Minibinder variants against an aldo/keto reductase

The target is an aldo/keto reductase from the FCB group: MKTVELGTTGILVSQLSFGTGTNGWGGRSNQTDLGTRELVDLLIYGFERGVTFWDSADQYGSHAHLAGALEHIDRERVVITSKIRATTAHEAERDMDRILSELDTDYIDIVLMHCLTDEDWPSSYRGVMDVLADKKQKGIIRAHGVSCHDIDAFQQAAITPWVDVVLARINYAGKNMDGPPERVVPILEEMDANDIGVYGMKVVGRGDLPARDAIHYVLDIPAVDAITVGMMNRSEIDENIGHVEAHSTVLLPV

Our starting binder has 64 residues: SLREEFYNLLSSGKMKEAAEVYHREFTRAEKYGTDEEYSRLETMFIKVINKSVAEAAAAGEPFN

The two are predicted to dock like this:
């Protein structure tokens, strides 16, 4: 699996991330519903095949499963994103301490503010942003950023210097995105011009888009460094690895 | 109704029970439903969650 840098963060990720948050809300996801042993085994299976980028969030309930996989994988060999919904500095401090404990690790590579819906978020979340910046200064996280549920919040991220990484909803069909592709892609180009690392989600819609074409569409966007895909079994892992590697082979001259 | 059940659980702070309803219904829709039924279910849950978030914000309370 090809590895790439997210923006200019120095964080090298596999181009495919293991998404653990399909229908993730309320401490559960499709992935956590597989059961602890099943999801841990899939994380290890993907890792052994080059999927070294794991996507989690406080809402998914998957931190314990990642911690279980880390009993068998050296922590420095994986890149972990998690996400918080804290609205105050105090909540952010408490959430970060808890997430580190749940992951059973001293650091998280990437922490995102999750599901931002208001373009005013750099002002209204200032306390949270300052906590994450302090954690980055101290080496407790390596990068901070956002995921958005609103096109104006998304556009604001492209011009906010605090943003290191964006997780963007992007697919060729416009399904469950902040706006249509003709609005989202120019904003991604602005993020790229500002050295923001970008990885995509909702790449295959809800699993209903043709996976090869959907993955290749998103990876063809120069601003998009990597993708996260919710995967439920070894066959899906193998297929998605194959699609990503086929794209990488086309881009690298023989 | 499903909407009323989910809203009442959120309003009562019964987050685990609300999550059980959420995931039960999405599991059913993925296995047995059409894309249209799944989308209607997702829209309903998003609207109820957003309403509960807005009510918590108006009351000066955190959501979750």
């Amino acid at each position: 699996m090809k590895t790439v840098e997210l923006g200019t963060t120095g964080i090298l990720v596999s181009q495919l991330s293991f998404g653990t948050g399909t229908n993730g809300w309320g401490g559960r996801s499709n992935q956590t519903d597989l059961g602890t042993r099943e999801l841990v085994d899939l994380l290890i299976y993907g890792f052994e095949r080059g999927v070294t980028f794991w996507d989690s969030a406080d809402q998914y309930g998957s931190h314990a499963h990642l911690a279980g996989a880390l009993e068998h994988i050296d922590r420095e060999r994986v890149v972990i994103t998690s996400k918080i919904r804290a609205t105050t500095a105090h909540e952010a401090e408490r959430d970060m301490d808890r997430i580190l404990s749940e992951l059973d690790t001293d650091y998280i590579d990437i922490v995102l503010m999750h599901c931002l819906t208001d373009e005013d978020w750099p002002s209204s979340y200032r306390g949270v942003m300052d906590v994450l910046a302090d954690k980055k200064q101290k080496g407790i996280i390596r990068a901070h950023g956002v995921s958005c549920h609103d096109i104006d919040a998304f556009q604001q991220a492209a011009i906010t210097p605090w943003v290191d990484v964006v997780l963007a909803r992007i697919n060729y069909a416009g399904k469950n995105m902040d706006g249509p592709p003709e609005r989202v892609v120019p904003i991604l180009e602005e993020m790229d011009a500002n050295d923001i690392g970008v990885y995509g989600m909702k790449v295959v819609g809800r699993g209903d888009l043709p996976a090869r074409d959907a993955i290749h569409y998103v990876l063809d966007i120069p601003a998009v460094d990597a993708i996260t895909v919710g995967m439920m079994n070894r066959s899906e892992i193998d297929e998605n690895i194959g699609h990503v590697e086929a794209h990488s082979t086309v881009l690298l001259p023989v | 109704s499903l909407r009323e059940e989910f809203y009442n659980l959120l309003s009562s702070g019964k987050m685990k029970e609300a999550a059980e309803v959420y995931h039960r219904e999405f599991t059913r829709a993925e296995k047995y439903g059409t894309d249209e039924e799944y989308s209607r279910l997702e829209t309903m849950f998003i609207k109820v969650i957003n309403k509960s978030v807005a009510e918590a914000a108006a009351a000066g309370e955190p959501f979750n």

Every structure and outcome here is a computed prediction, and nothing has been measured.

1. We begin with aspartate in place of the binder's His23, which sits in helix 2, hydrogen-bonds to the backbone of target Trp25 and rests against target Arg28. The variant ranks worse, so we keep the starting design. No reliable bound arrangement emerges. Aspartate is shorter and normally cannot donate a side-chain hydrogen bond, which may be the trouble.

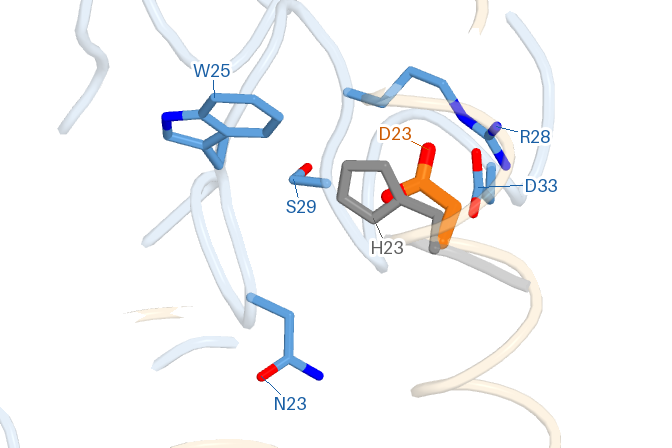
Aspartate (orange) in place of His23 (gray), overlaid on the earlier pose, with target residues including Trp25 and Arg28 in blue. Dashes in these pictures mark polar contacts in a single prediction; the text counts only contacts that most of the models share.

2. Now put glutamate in place of Pro62, a binder loop residue with no lasting target contact. The ranking hardly moves, and proline stays. Glutamate finds no steady partner either. Contacts with target Arg206 and Arg85 appear elsewhere, without evident benefit.

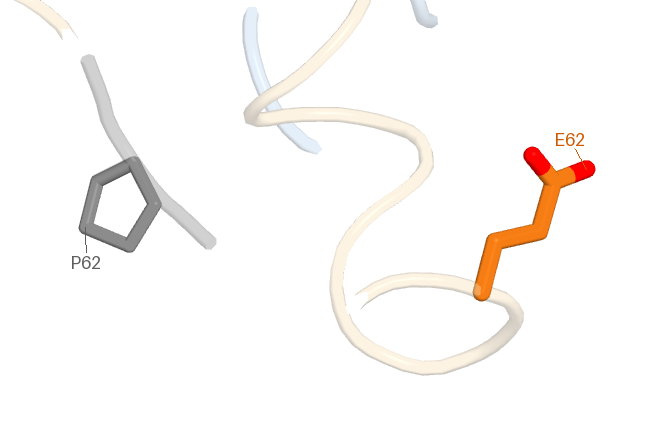
Glutamate in place of Pro62, with the old binder overlaid on the new pose and no target residue close enough to draw.

3. Here two mutations come together: aspartate in place of Glu30 in helix 2, and valine in place of Ile46 in helix 3. Glu30 hydrogen-bonds to target Asn23, while Ile46 has no consistent partner. This variant ranks far better and becomes the running best. Asp30 keeps the hydrogen bond and adds a salt bridge to target Arg206, and Val46 nestles against target Cys115 and His149. Other binder residues gain contacts with target Gly24, Arg85 and Arg206. Shorter side chains may let the helices settle closer, but we cannot credit either mutation alone.

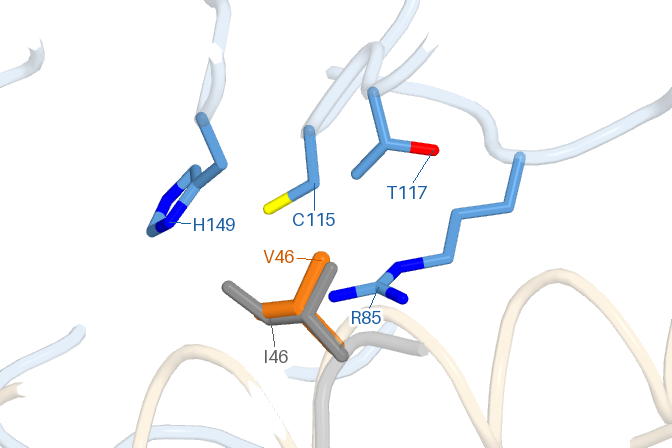
Valine in place of Ile46 near target Arg85, Cys115, Thr117 and His149, with the old binder overlaid on the new pose.

4. Next is phenylalanine in place of His23, the binder's link to the target's Trp25 backbone and Arg28. It ranks worse, and we keep histidine. The new ring lies against target Arg28 and Ser29 but cannot form the hydrogen bond. Binder Met15 and Tyr22 also lose contacts, suggesting that this bond helps position helix 2.

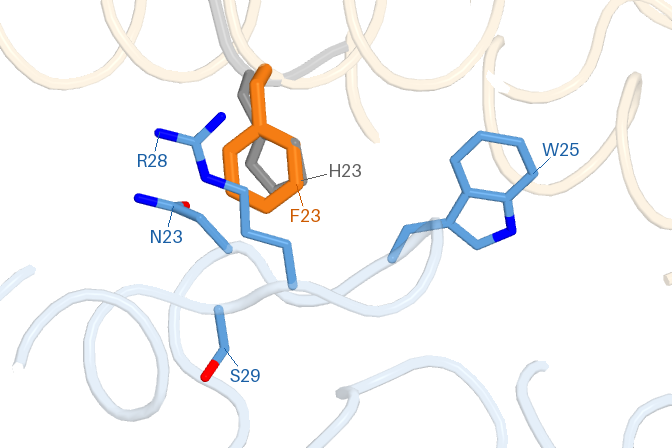
Phenylalanine in place of His23, beside target Asn23, Trp25, Arg28 and Ser29.

5. What about asparagine in place of Asp30, which bonds to target Asn23 and pairs with target Arg206? The ranking is about level, so aspartate remains. Asparagine gives up both interactions and makes a backbone hydrogen bond to that arginine instead. The negative charge therefore seems dispensable.

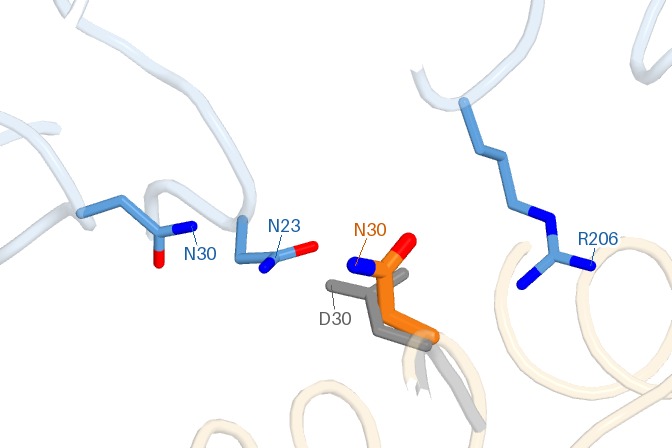
Asparagine in place of binder Asp30, near the target's Asn23, Asn30 and Arg206.

6. Take isoleucine in place of Glu61, a binder loop residue that makes no regular contact with the target. This ranks better, and we carry it forward. Isoleucine only grazes target Glu91. Removing a negative charge near that glutamate might help, but the contacts do not really explain the gain.

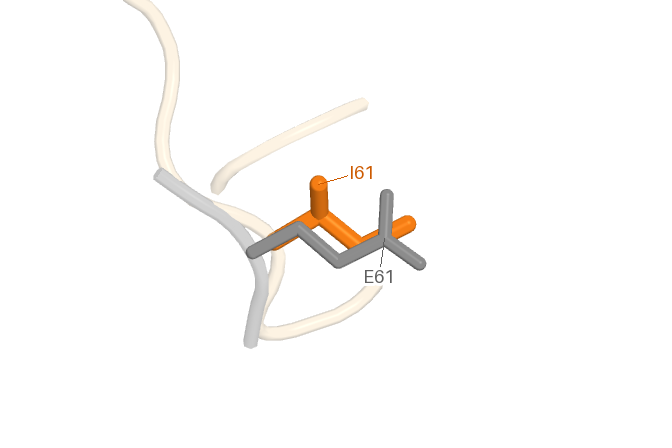
Isoleucine in place of Glu61, with no target residue near enough to show.

7. Next door, we have tryptophan in place of Pro62, which now brushes target Arg94. The result ranks far worse and is set aside. Tryptophan lies against target His90, Glu91 and Arg94, so added contact need not mean improvement. Since glutamate is tolerated here in the starting design, bulk is a likelier cause than the loss of proline.

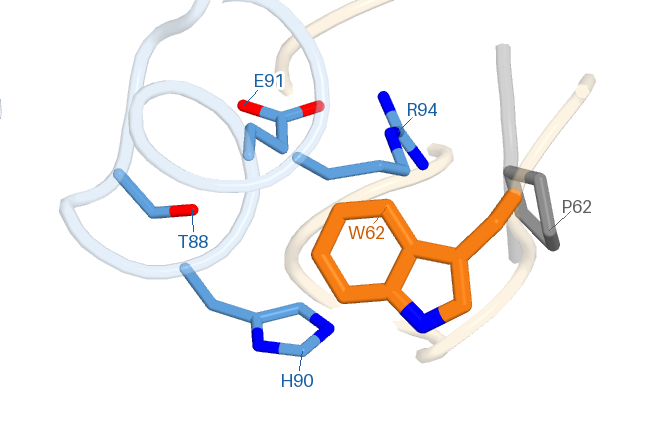
Tryptophan in place of Pro62, beside target Thr88, His90, Glu91 and Arg94.

8. Back in helix 3, consider leucine in place of Val46, which sits against target Cys115 and His149. Leucine ranks far worse, so valine stays. The longer side chain keeps target His149 but trades Cys115 for Thr117. Meanwhile binder Asn50 loses its hydrogen bond to the target's Cys115 backbone, and binder Ile49 leaves target Arg85. This spot probably has room only for a compact side chain.

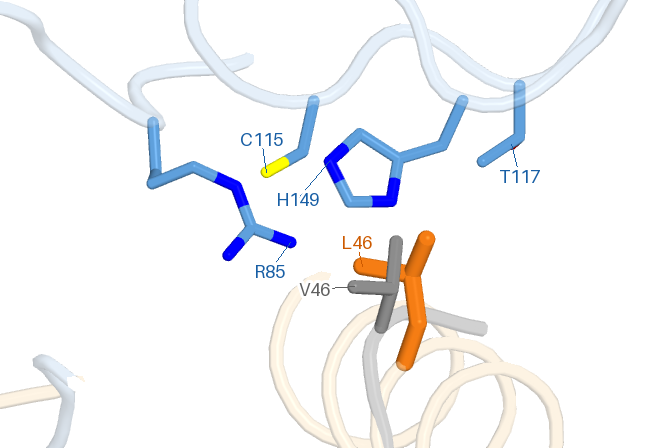
Leucine in place of Val46, among target Arg85, Cys115, Thr117 and His149.

9. This variant has leucine in place of both Ala19, in helix 2, and Val53, in helix 3. The alanine touches target Trp25 and Gly26, and the valine skims target Arg85 and Thr87. The pair ranks far worse, and neither is kept. Leu19 retains the same partners, while Leu53 leans on target Arg85 and binder Ile49 loses that contact. Crowding at either site could be responsible.

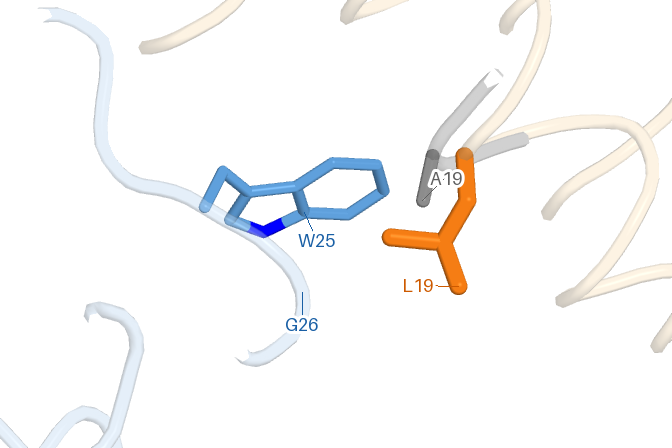
Leucine in place of Ala19, beside target Trp25 and Gly26.

10. Now we have isoleucine in place of Phe26, a helix 2 residue resting on target Asn23. It ranks better, giving us a new running best. Isoleucine touches the same asparagine, and a backbone hydrogen bond to target Arg206 shifts from binder Ala29 to Asp30. Perhaps the smaller hydrophobic group seats the helix more comfortably.

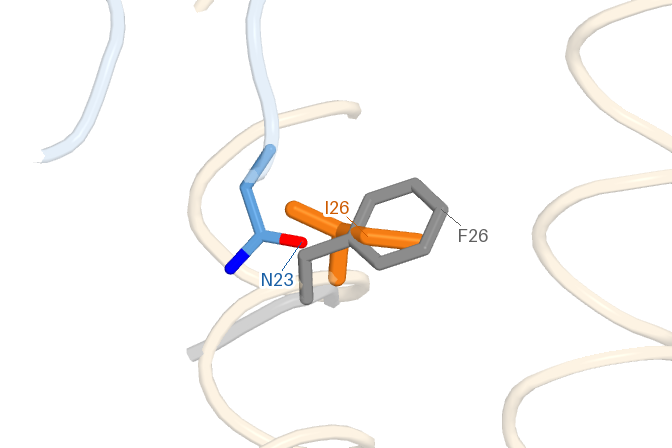
Isoleucine in place of Phe26, next to target Asn23.

11. One helical turn away comes lysine in place of Tyr22, whose ring contacts target Asn23 and Trp25. The variant ranks far worse, and tyrosine is retained. Lysine reaches only the tryptophan, and binder His23 exchanges its hydrogen bond to that residue's backbone for one to target Arg28. A flexible, charged chain is presumably a poor substitute for a broad aromatic surface.

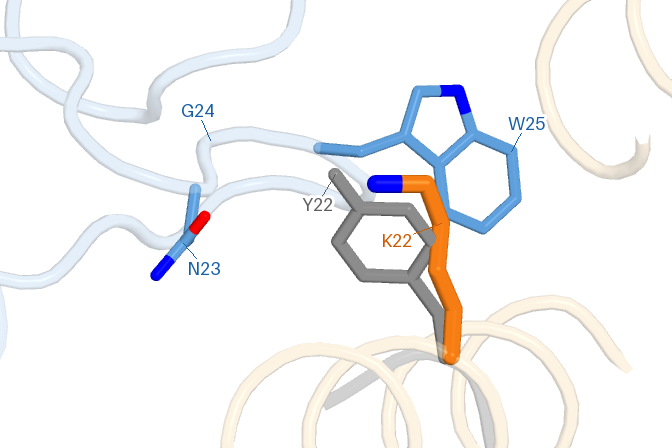
Lysine in place of Tyr22, near target Asn23, Gly24 and Trp25.

12. Consider histidine in place of Lys47, a helix 3 residue lightly touching target Thr117. The two rank about equally, so lysine stays. Histidine makes fuller contact with the threonine, but that contact appears to count for little.

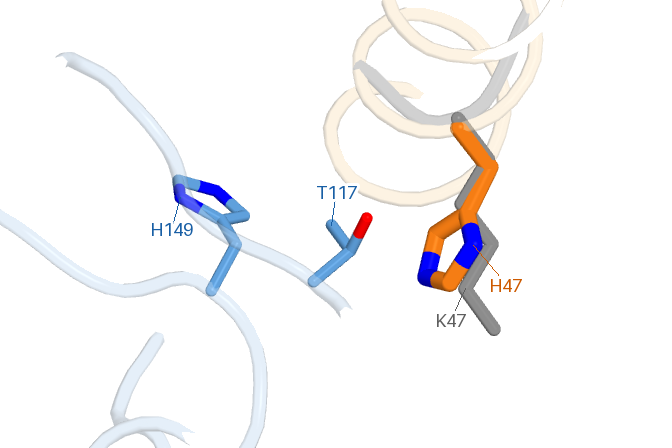
Histidine in place of Lys47, near target Thr117 and His149.

13. Here we combine asparagine in place of His23 with lysine in place of Glu42. The histidine hydrogen-bonds to the target backbone at Trp25 and Arg28. The glutamate, in helix 3, hydrogen-bonds to target Asn176 and forms a salt bridge with target Lys202. Together they rank far worse and are dropped. The binder cannot be placed with confidence, so we have no new contacts to read. Repulsion between the lysines is plausible, but either mutation could contribute.

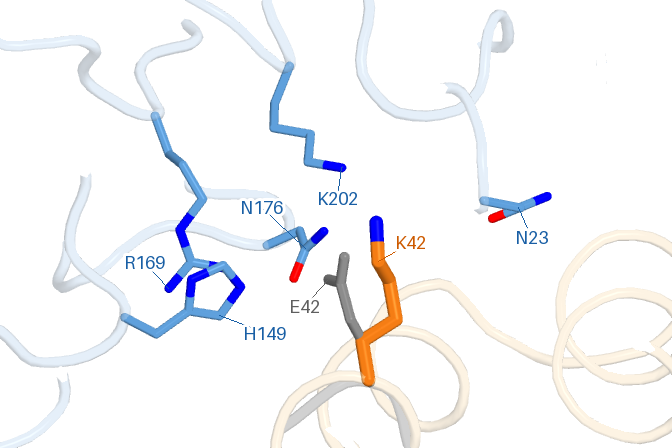
Lysine in place of Glu42, overlaid on the earlier pose, with target residues including Arg169, Asn176 and Lys202.

14. Suppose we simply put alanine in place of Glu42, the partner of target Asn176 and Lys202. That ranks worse, leaving the running best unchanged. Alanine holds no stable contact, and binder Ser39 also loses its hydrogen bond to target Asn176. The glutamate seems to support a small polar network.

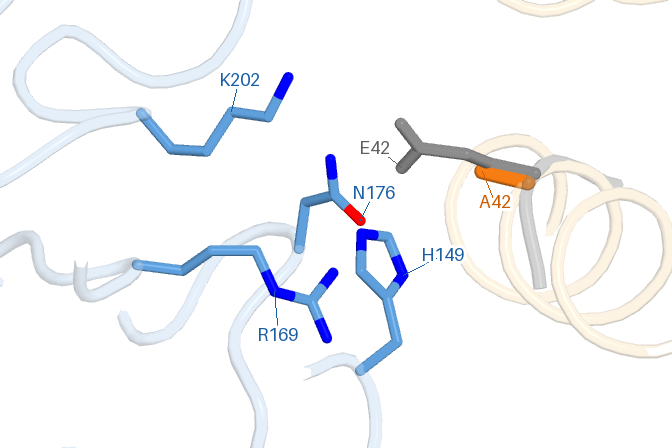
Alanine in place of Glu42, near target His149, Arg169, Asn176 and Lys202.

15. Further along helix 3, we put leucine in place of both Ala54, which just reaches target Thr87, and Ala59, which has no steady partner. The variant ranks worse, so both alanines remain. Leu54 and binder Val53 now press against that threonine, while Leu59 stays unengaged. These contacts neither explain the decline nor tell us which mutation causes it.

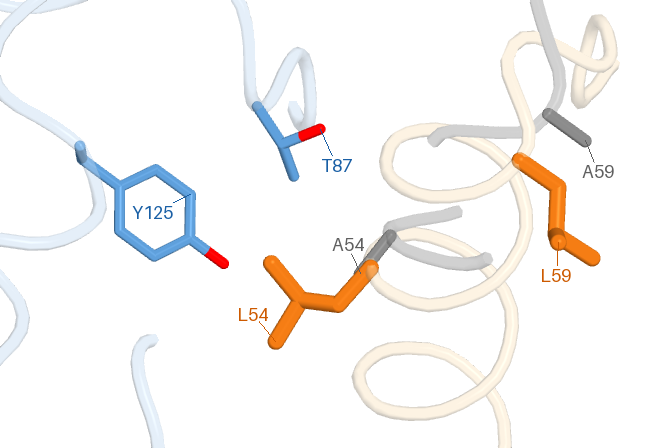
Leucine in place of Ala54 and Ala59, with target Thr87 and Tyr125.

16. Now take leucine in place of Lys47, with its glancing contact on target Thr117. The ranking is essentially unchanged, and we keep lysine. Like histidine, leucine sits more fully against the threonine, which suggests a tolerant position with little to gain.

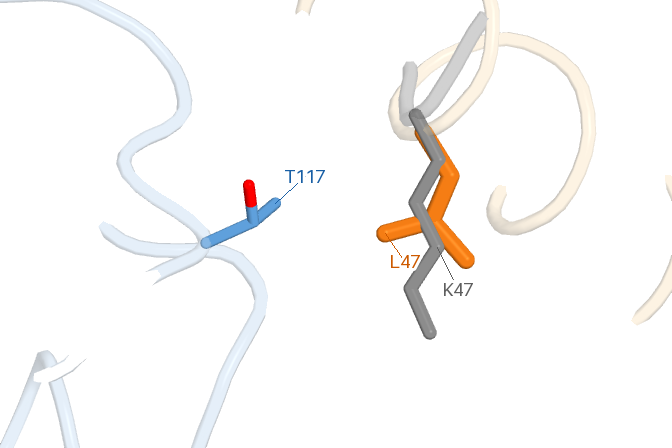
Leucine in place of Lys47, beside target Thr117.

The best design overall is variant 10, with isoleucine in place of Phe26, aspartate in place of Glu30, valine in place of Ile46 and isoleucine in place of Glu61. It ranks far better than the start, and its interface is predicted with confidence.

Here is its sequence: SLREEFYNLLSSGKMKEAAEVYHREITRADKYGTDEEYSRLETMFVKVINKSVAEAAAAGIPFN

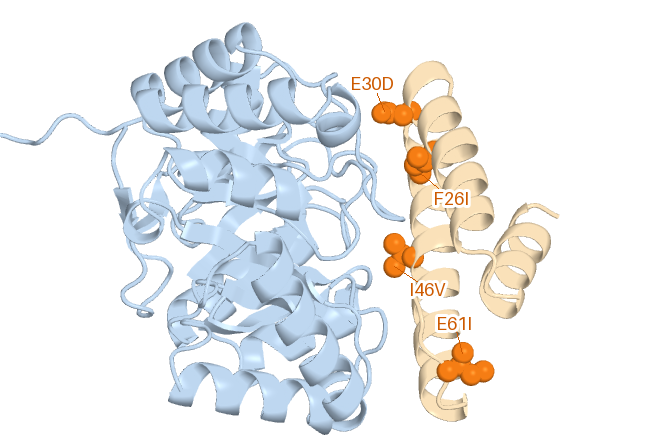
The whole final complex, with the target pale blue, the binder pale orange and the side chains that differ from the start as orange spheres.

So what does this target want? The predictions favor a hydrophobic cradle for target Trp25, built from binder Phe6, Leu10, Met15, Ala18, Tyr22, Ile49 and Phe63. Along the binder's helix 2, they favor an aromatic ring at position 22, a histidine at 23 that bonds to the target backbone, and isoleucine over phenylalanine at 26. A short polar side chain, charged or neutral, serves at 30.

On the binder's helix 3, they favor glutamate at 42, facing target Asn176 and Lys202, and a compact valine at 46, against target Cys115 and His149, with binder Asn50 hydrogen-bonding nearby. Binder position 47 is permissive, and at 61 isoleucine outranks glutamate for unclear reasons.

The predictions argue against stripping the polar interactions from binder positions 23 and 42, placing lysine at 22, or adding bulk at 46 or 62. They also disfavor the leucine pairs at 19 and 53 and at 54 and 59. On this modelled surface, a close fit seems to matter more than a larger side chain.